The target was the delta subunit of DNA polymerase III from Bacillota, part of the bacterial clamp loader. Its site was mostly helical, with nonpolar side chains lying among polar and charged ones.

Target sequence: MNFYLLYGTDTSIIGREIDIIKEKLSISDNDVIYYNIEDIQNVVDEALTISMFSANKLIVIDSTIYLSQKKDIENINLLENYFNNYNSNSYLVFVSNSDTIDSRKKLVKFINSNGTTKKVEANDEYLSDYVNDYLKKKNYKMSSMDINIFINRVGNNINNIKNELDKLMLYKIDDKVINNSDIMLLTEENTDNSVYDLVSALLKNNNSKAIKLYKDFVMNGIDLNQIIAIIASQIRLLFQVKRLYNSGKSNDEIAKILEFKSVYRVKYLLSDSYYYSEDTLIKYLSKLSNIDRDIKINNIDGNILLELFIAGKDY

Starting sequence of the 64-residue minibinder: MTPEESREEFRKLRRELIKEASKELGPNDIITLAWIVLGMLFESREDQKPFVKEIVEKLKEERK

Structure prediction before any mutation:
């Protein structure tokens, strides 16, 4: 099968499913290429390009605006024409970061008939199965009750779950049995993932999720100055990771430069990197600086300004 | 030099770079430049100067 459609609201699970496809097809990280569907001519040109020795490649296409936001894409017929005479060494993964897709689109109908369509969800059963399988492969044991406690404490991000499991396994290498006291001693409660989720939703133009997460911060008693600082710190972090990655640094080198405890934090921060550019991150930081100034100097209502910012509106 | 002393030296150089580069900017853009750049950590001091100049150019472009 040369065509895949993955959709869902959890990009960490979408990323894991892409990794499963990559491993199944024996495609190296260097042969994975990322596009937005707005660049349809480049997508088709890349798909038609024959690599030396006919190596397989994986083309990941963010298709959210076309499949879930009902926007028309200029030259979409180029993709339809590609389906009639496609390169068998090119594997196309269309991604929509949404719970729904427009099944009336020819792209959806084609993949349903000629490929694989999968809705991905980060429900409790999926995460429990992931944790259990990960530990079983390494001959570690954890009870079902302790797995649920672990997931509730660590959160639903697969990359972070993997990092915390690796830490627990290193600590318990002698007896390979992880219990509740180990979880409480060694894992941190997931407050950083809430900030990441808010900023991720903002950068993906998922305004309803971003506004919901913003309001959760407000309801938890975080004041507006703290919310601005938290969002800005996360955006600076994403920019630094993306800038270093684009300069050719390895994940290990990036972790060392940014003084991260684990290289898996780099992978976590990069998991959504194809959704935004460095320029977009700088533009958002500039907007946040203006909001901060307007609140402090001009006494403007900060809640209104932040809601407009999170909704993707200019003011 | 300790790691903490090295980090403080980088911060001082960053502030100096922002001050010098900001001579081309109005007061609000100086605040925005500092807001963007302070708190970012890069591998070397040579990387900081091109980055600060890049942000200054982006801010000038936005005003047009």
């Amino acid at each position: 099968m040369n065509f895949y459609l993955l959709y869902g609201t959890d990009t960490s699970i979408i990323g894991r499913e892409i990794d499963i496809i990559k491993e199944k097809l024996s495609i190296s990280d260097n042969d994975v290429i990322y596009y937005n569907i707005e660049d349809i001519q480049n997508v088709v040109d890349e798909a038609l390009t024959i690599s030396m020795f006919s190596a397989n490649k994986l083309i990941v296409i963010d298709s959210t605006i076309y499949l879930s936001q009902k926007k028309d894409i200029e030259n979409i017929n180029l993709l339809e024409n590609y389906f009639n005479n496609y390169n068998s060494n090119s594997y196309l993964v269309f991604v929509s970061n949404s719970d729904t897709i427009d099944s009336r689109k020819k792209l959806v109908k084609f993949i349903n008939s000629n490929g694989t369509t999968k809705k991905v969800e980060a429900n409790d059963e999926y995460l429990s199965d992931y944790v259990n399988d990960y530990l079983k492969k390494k001959n570690y044991k954890m009870s079902s009750m302790d797995i649920n406690i672990f997931i509730n404490r660590v959160g639903n991000n697969i990359n972070n779950i993997k990092n915390e499991l690796d830490k627990l396994m290193l600590y318990k290498i002698d007896d390979k049995v992880i219990n509740n006291s180990d979880i409480m001693l060694l894992t941190e409660e997931n407050t950083d993932n809430s900030v990441y989720d808010l900023v991720s939703a903002l950068l993906k133009n998922n305004n309803s999720k971003a506004i919901k997460l913003y309001k959760d911060f407000v309801m938890n008693g975080i004041d507006l100055n703290q919310i601005i600082a938290i969002i800005a710190s996360q955006i600076r972090l994403l920019f630094q990771v993306k800038r270093l990655y684009n300069s050719g640094k390895s994940n290990d080198e990036i972790a060392k430069i940014l003084e991260f405890k684990s290289v898996y934090r780099v992978k976590y921060l990069l998991s959504d990197s194809y959704y935004y550019s460095e320029d977009t991150l700088i533009k958002y930081l500039s907007k946040l600086s203006n909001i901060d100034r307007d609140i402090k100097i001009n006494n403007i209502d900060g809640n209104i300004l932040l809601e407009l910012f999170i909704a993707g509106k200019d003011y | 030099m300790t790691p903490e002393e090295s980090r403080e030296e980088f911060r001082k150089l960053r502030r100096e770079l922002i001050k010098e580069a900001s001579k081309e900017l109005g007061p609000n853009d100086i605040i925005t430049l500092a807001w963007i750049v302070l708190g970012m950590l890069f591998e070397s001091r040579e990387d900081q100067k091109p980055f600060v100049k890049e942000i200054v150019e982006k801010l000038k472009e936005e005003r047009k």

All structures and effects on binding were computed rather than measured. Each mutant carried one swap and was compared with the parent sequence, meaning the best design up to that point.

The swap K58→E altered a lysine in the binder's third helix that formed a salt bridge with target D279. Taken on its own, it was predicted to disfavor binding. The mutant could not be placed reliably on the target, plausibly because an attraction had become a repulsion between acids.

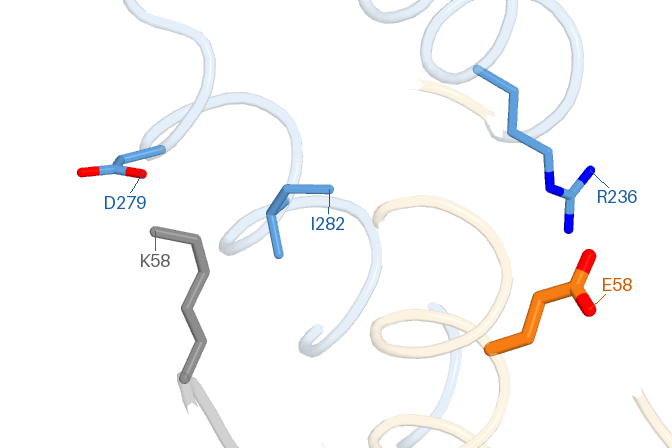
K58→E laid onto the earlier design's pose, with the old side chain gray, the new one orange and target R236, D279 and I282 blue. These views use one predicted model apiece and draw its polar contacts as dashes; some don't hold up in repeat predictions, and the text doesn't count them.

K58→H replaced the same partner of target D279 with histidine. The computed consequence was poorer binding, again with an uncertain pose. Histidine is shorter than lysine and mostly uncharged at neutral pH, so it probably could not sustain the salt bridge. K58 stayed.

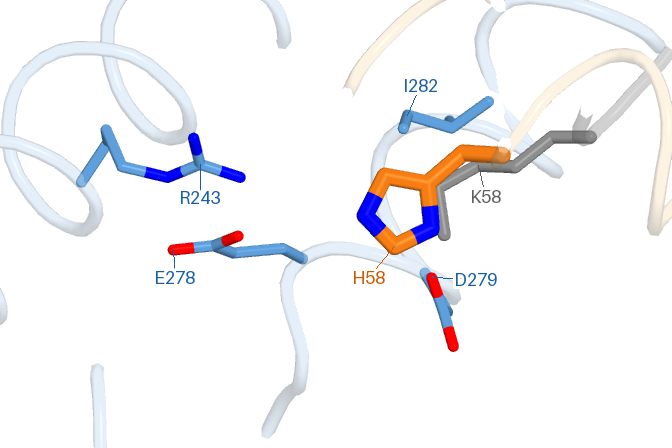
K58→H beside target R243, E278, D279 and I282.

E43→R reversed the charge of a binder loop residue that paired with target K249 and rested against I257. Once this swap was made, the modelled interaction was undermined. No dependable pose emerged, but an arginine facing a lysine would likely be repelled, and E43 was retained.

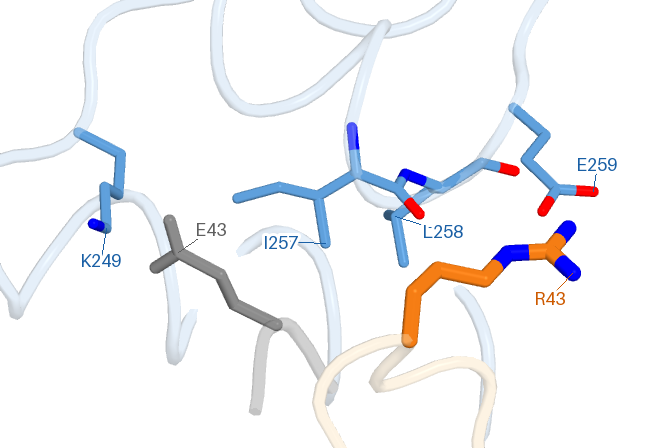
E43→R laid onto the earlier design's pose, near target K249, I257, L258 and E259.

W35→F changed a tryptophan in the binder's second helix that lay against target I228, A232, L285, L288, S289 and D292 and made a backbone hydrogen bond to R236. In predicted binding, the mutant outperformed the parent sequence, and it took over that role. Phenylalanine kept these contacts except the one with D292. The smaller ring may have fitted this largely nonpolar patch more comfortably, although the contacts alone did not explain the gain.

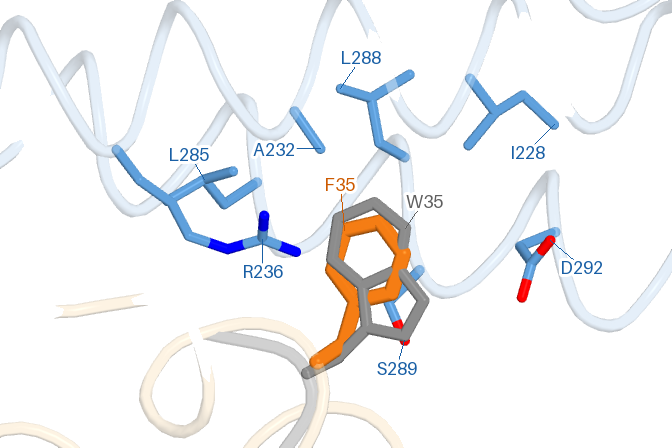
W35→F among target I228, A232, R236, L285, L288, S289 and D292.

K58→R exchanged the binder lysine paired with target D279 for arginine. The swap appeared inconsequential for computed binding and was not carried forward. Arginine preserved the salt bridge and added packing against target D279 and I282. Together with the glutamate and histidine mutants, this suggested that positive charge mattered here more than exact shape.

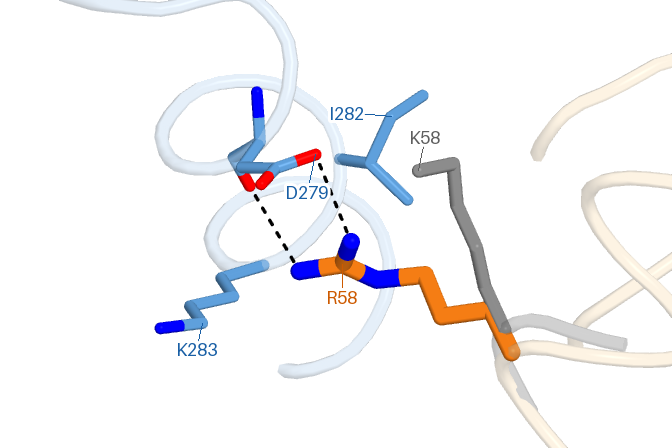
K58→R beside target D279, I282 and K283.

L38→K replaced a binder loop leucine that had no lasting contact with the target. With this swap in the binder, affinity was expected to rise greatly, and the mutant became the parent sequence. K38 lay against target R236. Elsewhere, binder F51 gained packing with target R243 and I282, and binder L41 with target E259. Lysine and arginine are both positive, so direct charge pairing could not account for the result. The loop may instead have settled in a way that seated other residues better.

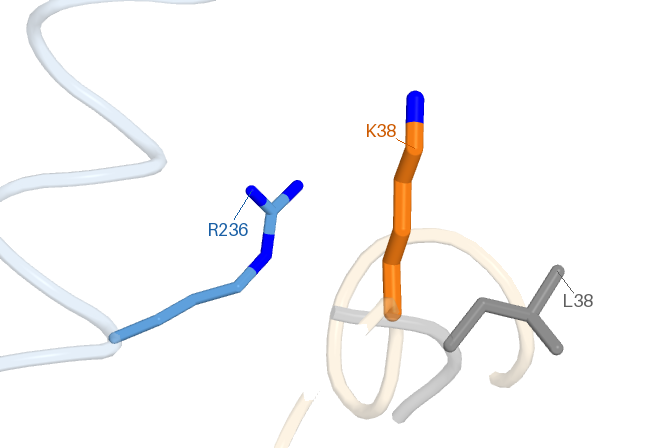
L38→K with target R236.

N28→E changed an asparagine in the binder's second helix that leaned on target R293 and hydrogen-bonded to it. By itself, the swap appeared neutral for predicted binding, so N28 remained. Glutamate still touched R293, but it lost the hydrogen bond and formed no salt bridge, suggesting that the bond contributed little.

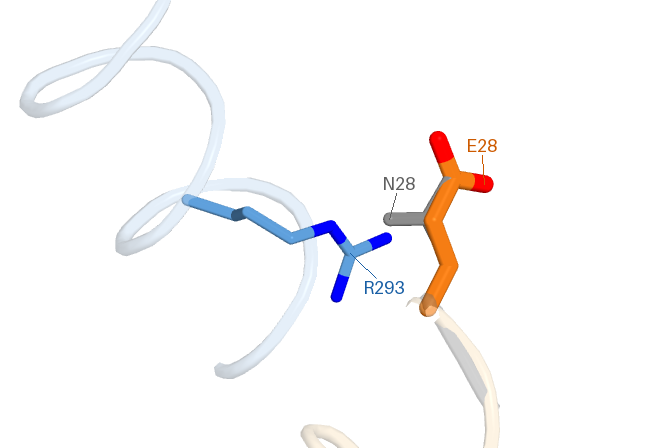
N28→E with target R293.

T32→F, in the same helix, replaced a threonine that sat against target S286 and S289 and hydrogen-bonded to the latter. The consequence for modelled binding was a large loss, and the swap was discarded. Phenylalanine touched only S286, and binder N28 lost its hydrogen bond to target R293. The ring, which lacks a hydroxyl, was probably too bulky for such a close approach between helices.

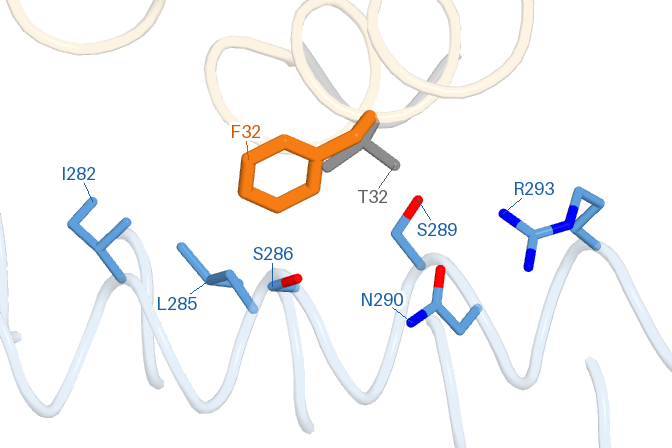
T32→F among target I282, L285, S286, S289, N290 and R293.

N28→D put an acid of similar size in place of the binder asparagine bonded to target R293. After this swap, the predicted interaction was preserved at about the level of the parent sequence, which was kept. Aspartate packed against R293 and made a salt bridge and a backbone hydrogen bond with it, while binder T32 also gained a hydrogen bond to that arginine. The cost of stripping water from the charges may have offset these additions.

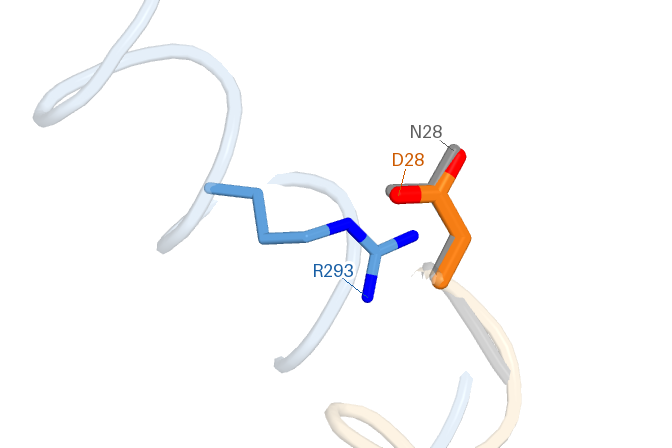
N28→D with target R293.

S6→R replaced a serine in the binder's first helix that made no persistent target contact. The mutant's computed binding surpassed that of the parent sequence, and the swap was carried forward. R6 formed a salt bridge with target E259 and a hydrogen bond to the backbone of I257. Its long, positive side chain apparently spanned a gap that serine could not.

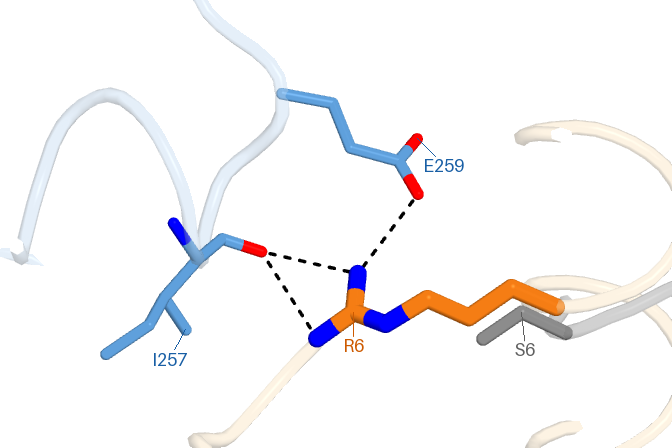
S6→R beside target I257 and E259.

E54→D shortened an acid in the binder's third helix that paired with target R243 but also lay near the like charge of D279. This swap appeared to matter little for predicted binding, and E54 stayed. Aspartate made no stable target contact, so losing an attraction and a repulsion together may have balanced out.

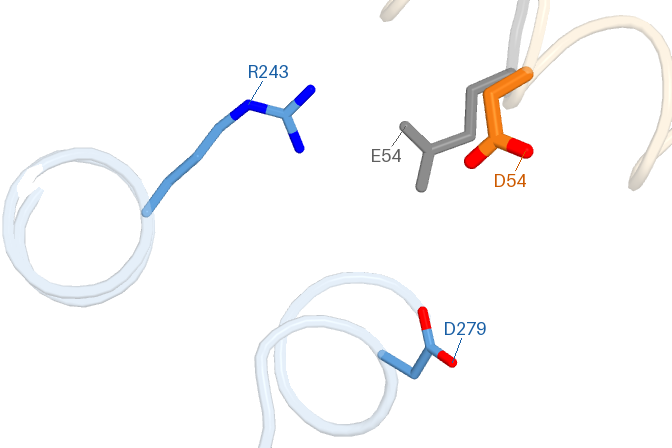
E54→D beside target R243 and D279.

R6→Q substituted glutamine for the binder arginine that reached target I257 and E259. In a binder carrying it, affinity was expected to fall, so R6 was retained. Like serine, glutamine failed to engage the target consistently, implying that a polar side chain was insufficient without arginine's charge or reach.

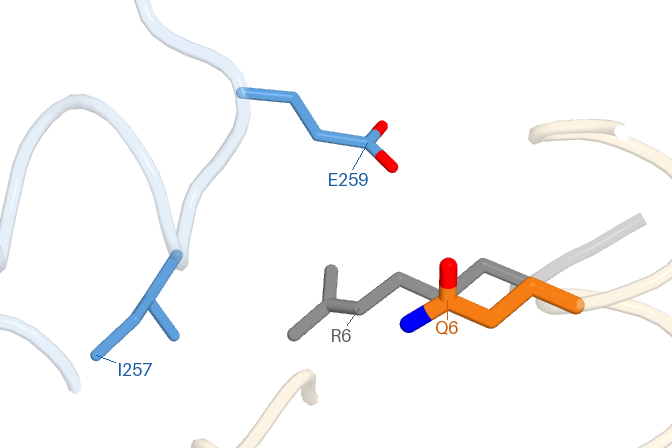
R6→Q beside target I257 and E259.

P3→K replaced a proline in the binder's first helix that only grazed target E259. Considered alone, it left modelled binding about the same and was not adopted. Lysine rested against E259 without forming a salt bridge, perhaps adding little because binder R6 and R7 already paired with that acid.

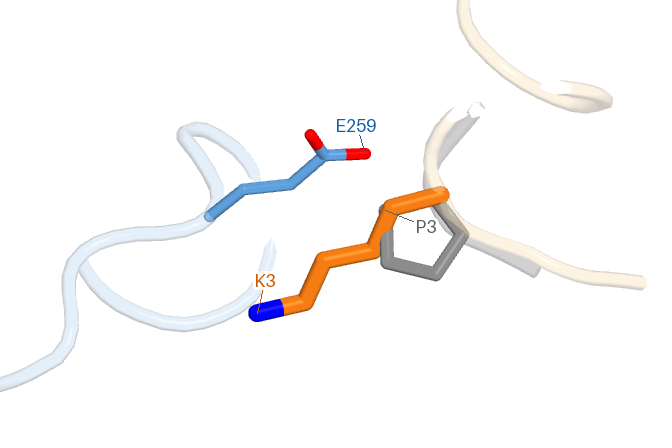
P3→K with target E259.

F35→Q put a polar amide in place of the binder ring that covered target I228, A232, L285, L288, S289 and, in this parent sequence, D292. The predicted consequence was far weaker binding, and F35 stayed. Glutamine kept the backbone hydrogen bond to R236 and both touched and hydrogen-bonded to S289, but the other packing vanished, as did that of binder F51 with target I282. A new hydrogen bond apparently could not replace the nonpolar burial that either aromatic residue had provided.

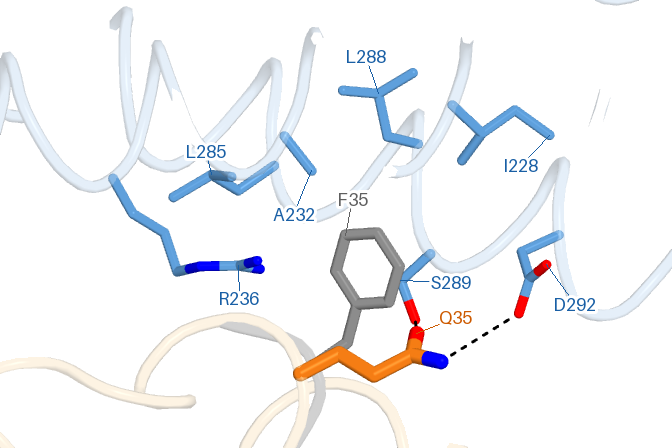
F35→Q among target I228, A232, R236, L285, L288, S289 and D292.

The best design overall carried S6→R/W35→F/L38→K. Its interface was modelled with confidence, and its predicted binding was far better than that of the starting design.

Final sequence: MTPEERREEFRKLRRELIKEASKELGPNDIITLAFIVKGMLFESREDQKPFVKEIVEKLKEERK

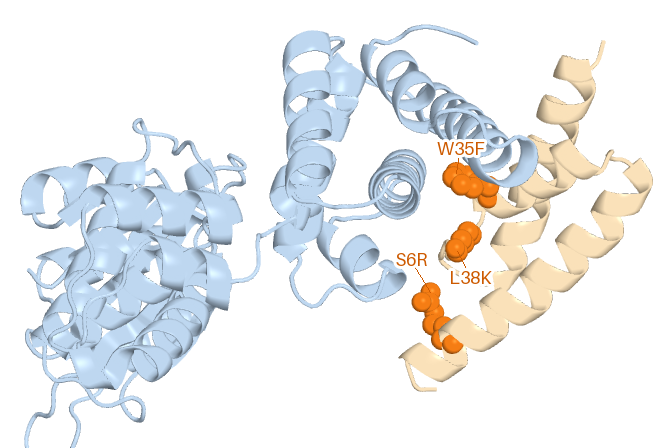
The whole final complex, with the target pale blue, the binder pale orange and the side chains of S6→R/W35→F/L38→K as orange spheres.

For this target, the predictions favored an aromatic residue at binder position 35, phenylalanine over tryptophan, against the patch around target L285 and L288. Nearby, they preferred the small threonine at 32 and lysine over leucine at 38. Binder I36, M40, L41, F51 and I55 supplied further packing, though they were never varied. Around this core, the predictions favored complementary charges: arginine at 6 for target E259, glutamate at 43 for target K249, and lysine or arginine at 58 for target D279. Binder positions 3, 28 and 54 tolerated the swaps tried without clear benefit. The changes to avoid, by these predictions, were a polar residue such as glutamine at 35, a bulky ring at 32, charge reversal at 43, and loss of the positive charge at 6 or 58.